Biochemist: The target is a fungal N-terminal domain-containing protein from Mytilinidiales, possibly just one domain of it: MPAFGYSVGDCVASVDLLVRIIKALRDSGGSASEFQQLQIDLEFLGAVLNQLKILDLVPSGTSASQIDTATRFVQSTQGALSALLEKVGKFKDSLAKSPLRGKLPSALRKAQWALMYSNDIAKLRQKLTNNTISLNLFLETQSVGHSKAMALAFTSS

The starting minibinder is: GLTLRKAKRVNRESRKDRKALSRAQKRYFKAAAEDADGDDERRRERRMRRAARRIARALRRIKRRLQRAAGGNGPLSPSDLLVFASV

Predicted starting complex, target first:
Amino acid sequence: MPAFGYSVGDCVASVDLLVRIIKALRDSGGSASEFQQLQIDLEFLGAVLNQLKILDLVPSGTSASQIDTATRFVQSTQGALSALLEKVGKFKDSLAKSPLRGKLPSALRKAQWALMYSNDIAKLRQKLTNNTISLNLFLETQSVGHSKAMALAFTSS
Amino acid sequence: GLTLRKAKRVNRESRKDRKALSRAQKRYFKAAAEDADGDDERRRERRMRRAARRIARALRRIKRRLQRAAGGNGPLSPSDLLVFASV
Repeated sequence: MPAFGYSVGDCVASVDLLVRIIKALRDSGGSASEFQQLQIDLEFLGAVLNQLKILDLVPSGTSASQIDTATRFVQSTQGALSALLEKVGKFKDSLAKSPLRGKLPSALRKAQWALMYSNDIAKLRQKLTNNTISLNLFLETQSVGHSKAMALAFTSS
Repeated sequence: GLTLRKAKRVNRESRKDRKALSRAQKRYFKAAAEDADGDDERRRERRMRRAARRIARALRRIKRRLQRAAGGNGPLSPSDLLVFASV
């Protein structure tokens, strides 16, 4: 079975991916309200991943089953973030090469809207949201009776 | 336990709670990003605490739906949570 340190490395990689996505959104017209909402969703996920990292740093005698579960959550999250980065990155690249560059603001806004309401993006966002909810509830069980479910990303790390 | 069919149902039935969660997260992180000092810092912190309570409430409502769908009042198992995450 992989050590808990393996799942910490995946948390770090996942946070790196979400930071890259946020940067790509900002580079693609970061003032769009739809991009801002996705940025907020990603920041919340990042906070939950940081809490998972803190749990891994506490030598709690965590069972192999719990380690496997945490690993599967992080791997599913990382996969969804990689897919999201690919799509946003392609959008950013197409804007750099597109006739839309330097064109009417309405054409740019239509393209941003089409990206954010595409079926692929909507599915990835829902998957990330449900993963975030499940991770938060999982962390609650690991806190052994503490009612700190999403202490609001207020980790003291 | 929680089946995929039940998890999809919870996902649909919790849509309003997930929207409330999203709105509360937005309020929290917007307040956290504000540059504030003096009396404005206390107001910012109060807004963050209110948003935090709303986040916790929305998560608690979703948790209760998942618990009922999983067949009881017992704690959600890791497998239940993985099924919901896959929706």

Structural biologist: Every structure and every verdict on binding here comes from computation, not experiment.

Biochemist: What does Lys26Arg/Leu66His do to the binder?

Structural biologist: It gives a poorer predicted binder, so the start remains the running best. Arg26 keeps lysine's contact with target Ile40 and adds a hydrogen bond to Gln37, while His66 sits more firmly against target Leu137. However, binder Asn11 and Phe84 lose target Asn130, and binder Leu59 loses Ile133, which may outweigh the gains.

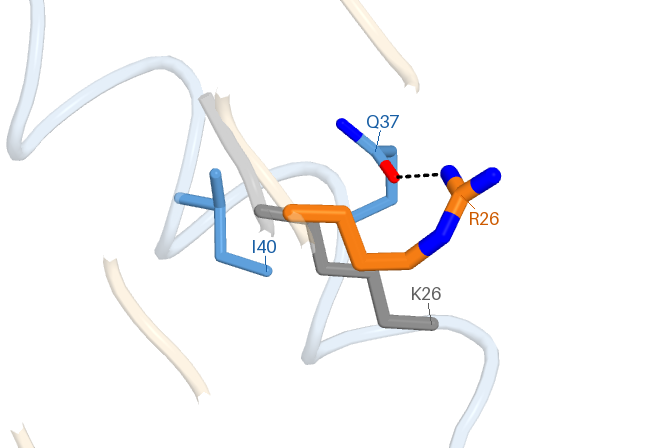
Lys26Arg beside target Gln37 and Ile40, with the old side chain gray, the new one orange and target residues blue. Only one of the repeated predictions is pictured each time, with dashes for its possible hydrogen bonds; only those that persist from model to model count as bonds in the text.

Biochemist: And Tyr28Phe/Leu82Gln?

Structural biologist: This mutant ranks lower. Phe28 still lies against target Phe154. Gln82 keeps leucine's target partners, Thr69, Arg72 and Phe73, and hydrogen-bonds to Thr69. A polar amide may suit that greasy spot less well, though the lost tyrosine hydroxyl could also matter.

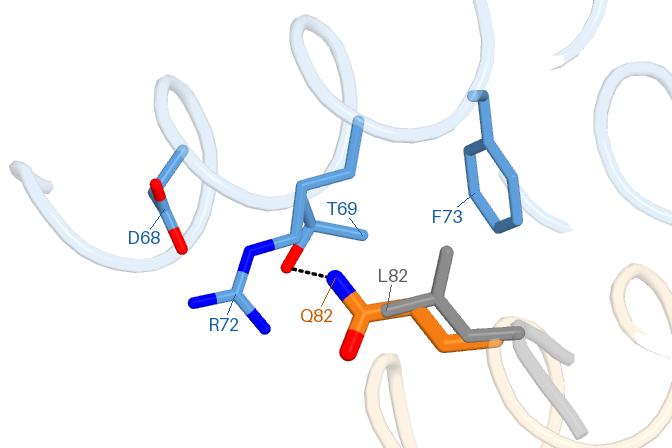
Leu82Gln with target Asp68, Thr69, Arg72 and Phe73.

Biochemist: What about Leu66Ser?

Structural biologist: It is expected to be a much weaker binder, with no reliable placement on the target. Leu66, in the second helix, only grazes target Leu137, so contacts don't explain this. Perhaps leucine supports the binder's own fold.

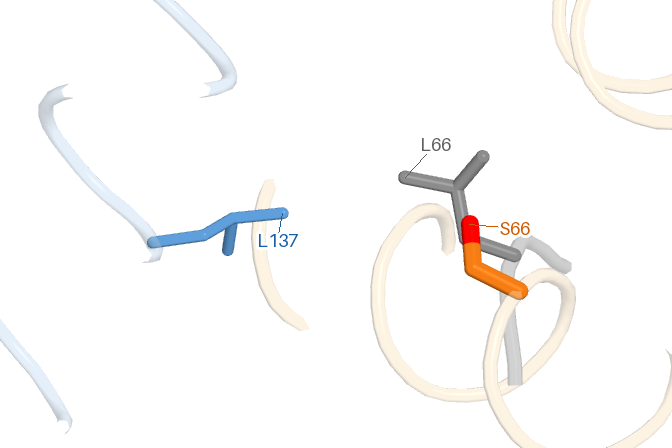
Leu66Ser near target Leu137.

Biochemist: How does Lys26Ile/Ala85Tyr fare?

Structural biologist: It ranks far lower, and no trustworthy complex emerges. Ala85, in the third helix, fits against target Phe73 and Asn131, with its backbone hydrogen-bonded to Ser134. Tyrosine may be too bulky there, but I can't separate that from Ile26's effect.

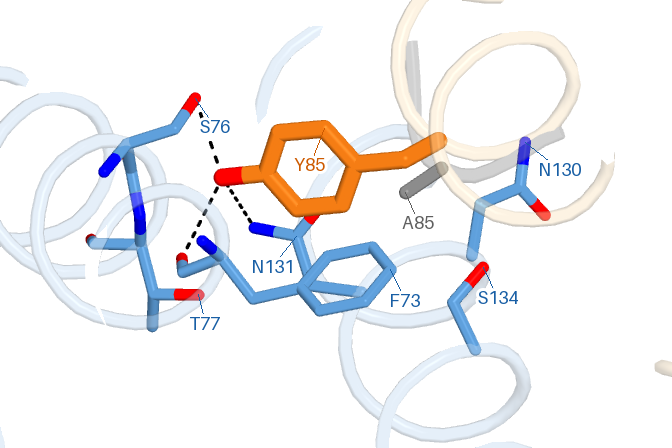
Ala85Tyr among target Phe73, Ser76, Thr77, Asn130, Asn131 and Ser134.

Biochemist: And Lys26Arg/Ala85Gly?

Structural biologist: The pair is predicted to improve binding and becomes the running best. Arg26 again reaches target Gln37 as well as Ile40. Gly85 gives up alanine's contacts with target Phe73 and Asn131 but keeps the backbone bond to Ser134. Removing the methyl may ease a tight fit, although neither mutation is assessed alone.

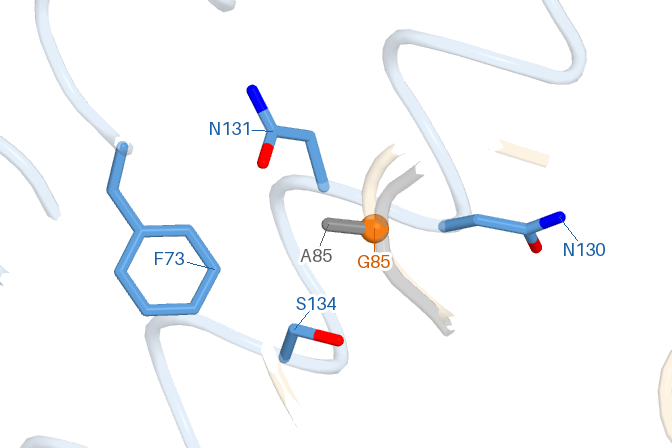
Ala85Gly with target Phe73, Asn130, Asn131 and Ser134.

Biochemist: What happens on adding Ser22Val/Gln25Arg?

Structural biologist: That is predicted to be harmful. Valine cannot make serine's hydrogen bond to target Gln37. Arg25 stays on target Phe44, and both it and Arg26 form salt bridges with target Asp41. But Arg26 also nears the like-charged target Arg125, and binder Leu21 loses target Ile133, possibly cancelling the benefit.

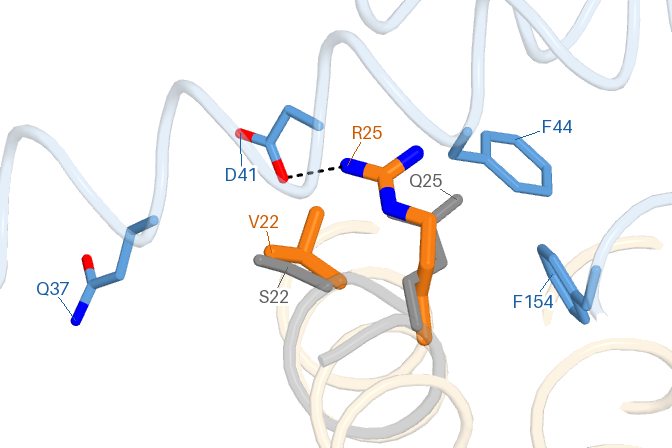
Ser22Val/Gln25Arg with target Gln37, Asp41, Phe44 and Phe154.

Biochemist: And Gln25Ala?

Structural biologist: It is expected to be a stronger binder and takes over as the running best. Alanine still touches target Phe44, and binder Leu21 now reaches that ring too. A small, nonpolar, helix-favoring residue plausibly lets the first helix settle closer than glutamine or arginine allows.

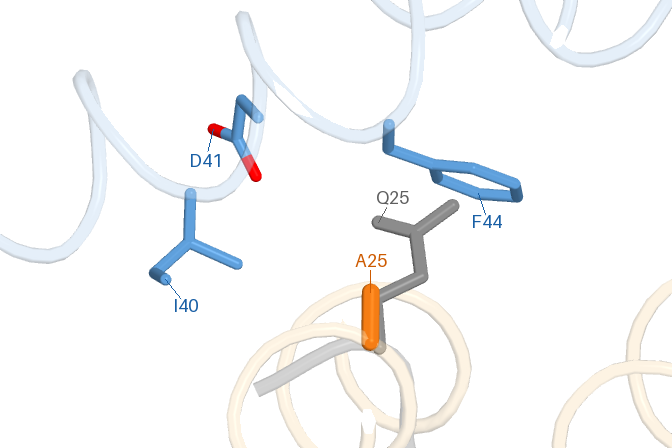
Gln25Ala with target Ile40, Asp41 and Phe44.

Biochemist: What does Phe29Arg do on that background?

Structural biologist: It ranks about the same, so the running best stands. Phe29 covers target Ile40, Glu43, Phe44 and Ala47. Arginine keeps Ile40, reaches Phe154 and forms a salt bridge with Glu43, apparently trading some hydrophobic contact for charge pairing.

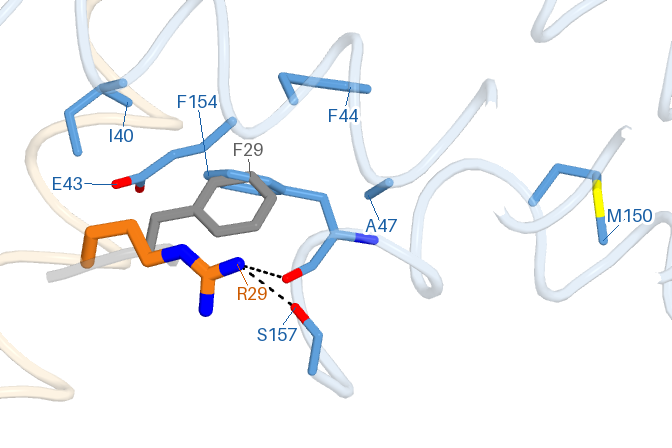
Phe29Arg with target Ile40, Glu43, Phe44, Ala47, Met150, Phe154 and Ser157.

Biochemist: And Ala52Ile?

Structural biologist: It is predicted to be harmless but no help, and isn't kept. Either side chain rests on target Phe154 from the second helix, so the extra bulk finds no new partner.

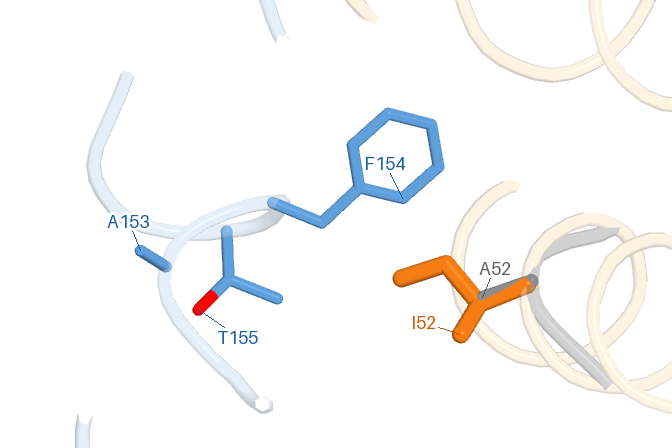
Ala52Ile with target Ala153, Phe154 and Thr155.

Biochemist: How about Leu81Gln/Leu82Ile?

Structural biologist: This is a far poorer predicted binder. Gln81 retains target Phe73, Phe138 and the backbone bond to Ser134 but loses Leu137, while Ile82 loses target Thr69. Both leucines seem well matched to this largely hydrophobic patch, though their shares of the loss are unclear.

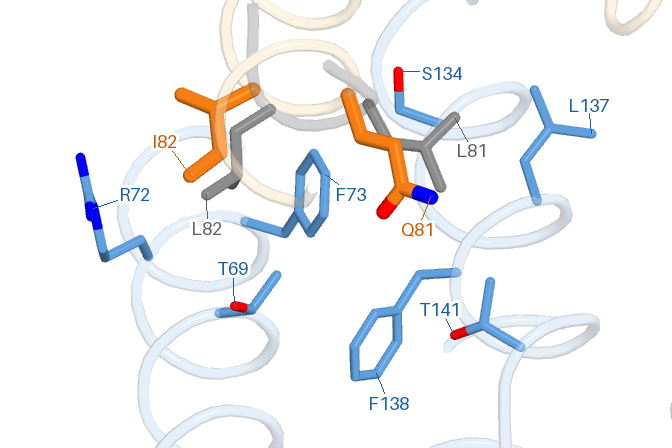
Leu81Gln/Leu82Ile with target Thr69, Arg72, Phe73, Ser134, Leu137, Phe138 and Thr141.

Biochemist: And Lys30Arg/Leu59Met?

Structural biologist: Predicted binding is essentially unchanged, so neither is carried forward. Arg30 hydrogen-bonds to target Gln36, where lysine has no lasting partner. Flexible Met59 keeps leucine's contacts with target Ile133 and Asn136 and adds Phe44 and Ser156. Touching more doesn't necessarily raise the ranking.

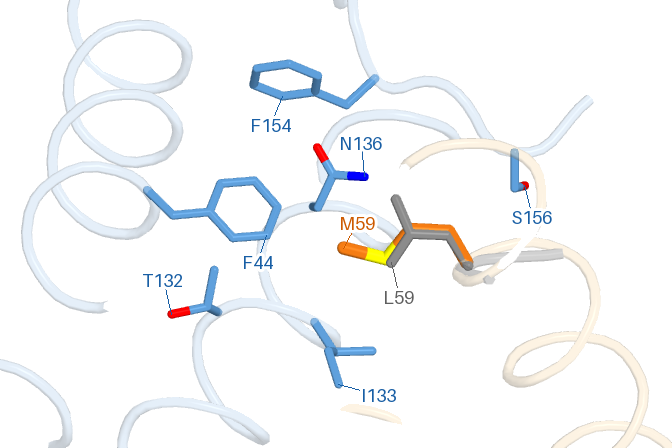
Leu59Met with target Phe44, Thr132, Ile133, Asn136, Phe154 and Ser156.

Biochemist: What about Ile62Met?

Structural biologist: It is predicted to impair binding severely, leaving the binder's position uncertain. Ile62 presses against target Ile133. I infer that its compact, branched shape provides a fit, there or within the binder, that the longer methionine cannot.

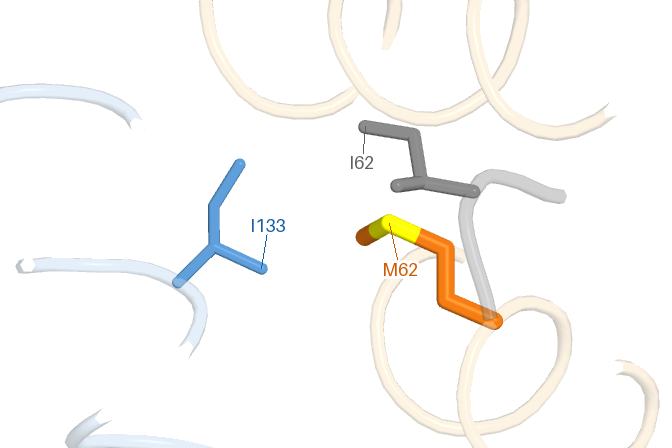
Ile62Met beside target Ile133.

Biochemist: And Ala25Gln/Leu82Ala?

Structural biologist: The mutant ranks far lower. With glutamine restored, binder Leu21 loses target Phe44 again. Ala82 keeps target Phe73 but no longer reaches Thr69 or Arg72. We have already seen Gln25 rank below alanine, and shortening Leu82 probably deepens the drop.

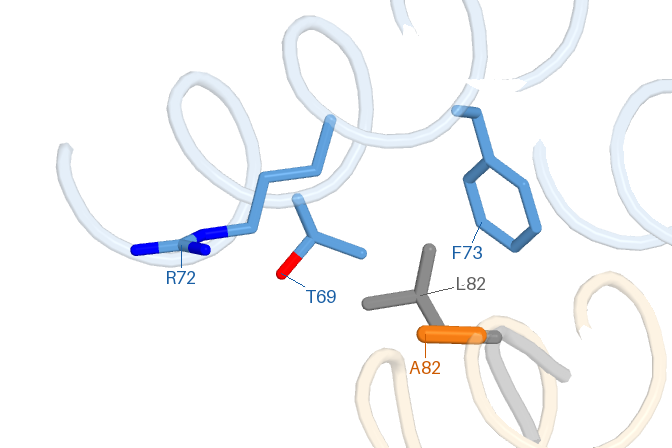
Leu82Ala with target Thr69, Arg72 and Phe73.

Biochemist: What does Lys63Leu do?

Structural biologist: It is expected to be a weaker binder. Lysine lays its chain along target Leu137 and forms a salt bridge with Glu140. Leucine preserves only the hydrophobic contact, suggesting that the charge matters.

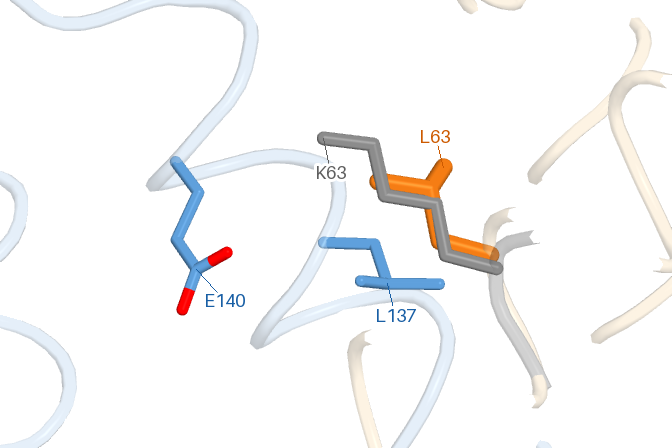
Lys63Leu with target Leu137 and Glu140.

Biochemist: And Arg18Asp/Ala56Phe?

Structural biologist: Together they are predicted to be very harmful. Arg18 lies against target Ile133, which the short, acidic aspartate only brushes. Phe56 reaches target Ser147, Met150 and Phe154, well beyond alanine, yet binder Arg26 loses target Ile40 and binder Val87 loses its backbone bond to Gln126. Either mutation could be responsible.

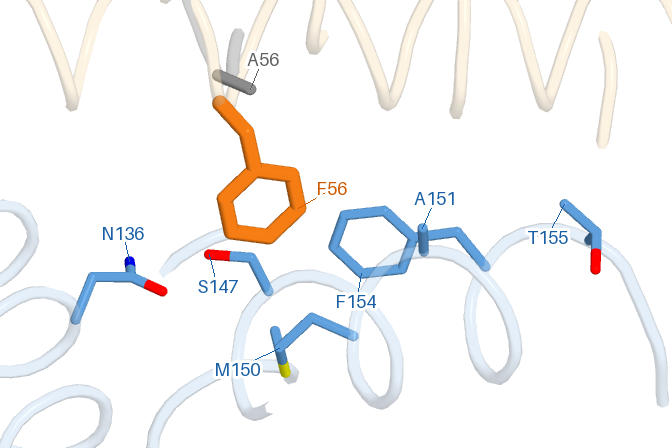
Ala56Phe with target Asn136, Ser147, Met150, Ala151, Phe154 and Thr155.

Biochemist: How does Ser22Pro fare?

Structural biologist: It ranks lower. Serine only skims the target in the running best, whereas proline meets its Ile40, Asp41 and Phe44. But binder Phe29 loses target Glu43 and Phe44, perhaps because proline distorts the first helix.

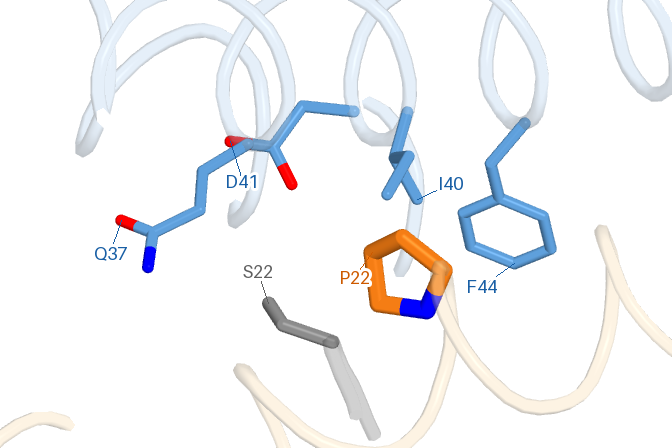
Ser22Pro with target Gln37, Ile40, Asp41 and Phe44.

Biochemist: And Asn11Leu/Arg26Met?

Structural biologist: They make little predicted difference and aren't kept. Leu11 replaces hydrogen bonds to target Gln126 and Asn130 with nonpolar contact at Gln126. Met26 holds target Ile40 and also touches Gln37. Both positions may be tolerant, or the effects may cancel.

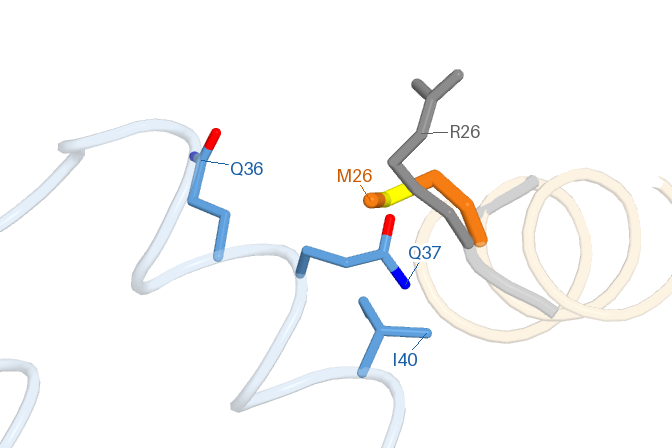
Arg26Met with target Gln36, Gln37 and Ile40.

Biochemist: What about Ala52Phe/Ala56Lys?

Structural biologist: It ranks level with the running best, which stays. Phe52 adds target Met150 to alanine's contact with Phe154, while Lys56 finds no consistent partner where alanine was already marginal. Again, bulk at 52 brings no evident gain.

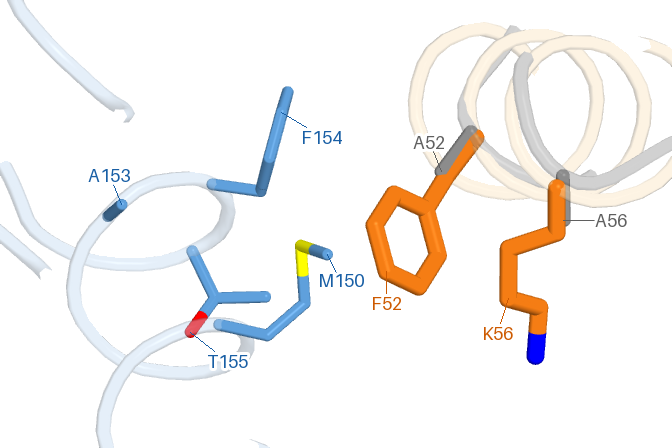
Ala52Phe/Ala56Lys with target Met150, Ala153, Phe154 and Thr155.

Biochemist: Which design is best overall?

Structural biologist: The one carrying Gln25Ala/Lys26Arg/Ala85Gly, a far better predicted binder than the start, with a confidently modelled interface: GLTLRKAKRVNRESRKDRKALSRAARRYFKAAAEDADGDDERRRERRMRRAARRIARALRRIKRRLQRAAGGNGPLSPSDLLVFGSV

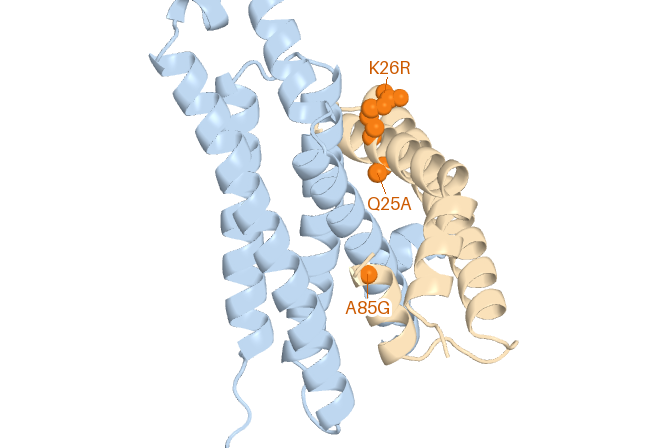
The whole final complex, with the target pale blue, the binder pale orange and side chains that differ from the start as orange spheres.

Biochemist: So what does this target want from a binder?

Structural biologist: The predictions favor well-fitted hydrophobic contact from all three helices. Binder Arg18, Leu21, Leu59, Ile62 and Phe84 surround target Ile133, with position 62 preferring isoleucine to methionine. Leucines at binder positions 81 and 82 cover the patch around target Phe73, and binder Tyr28, Ala52 and Ile55 meet target Phe154.

Small residues are favored at binder positions 25 and, less certainly, 85: alanine against target Phe44, and glycine with its backbone bonded to target Ser134. Position 63 does better with a positive charge for target Glu140. Position 29 accepts phenylalanine or arginine, 26 appears to take long side chains beside target Ile40, and 52 tolerates bulk.

The predictions argue against proline at 22 and serine at 66. From paired mutations, they also caution against bulk at 85, polar or shortened replacements for the leucines at 81 and 82, and aspartate at 18. Added contacts are no reason to give up the close fit already there.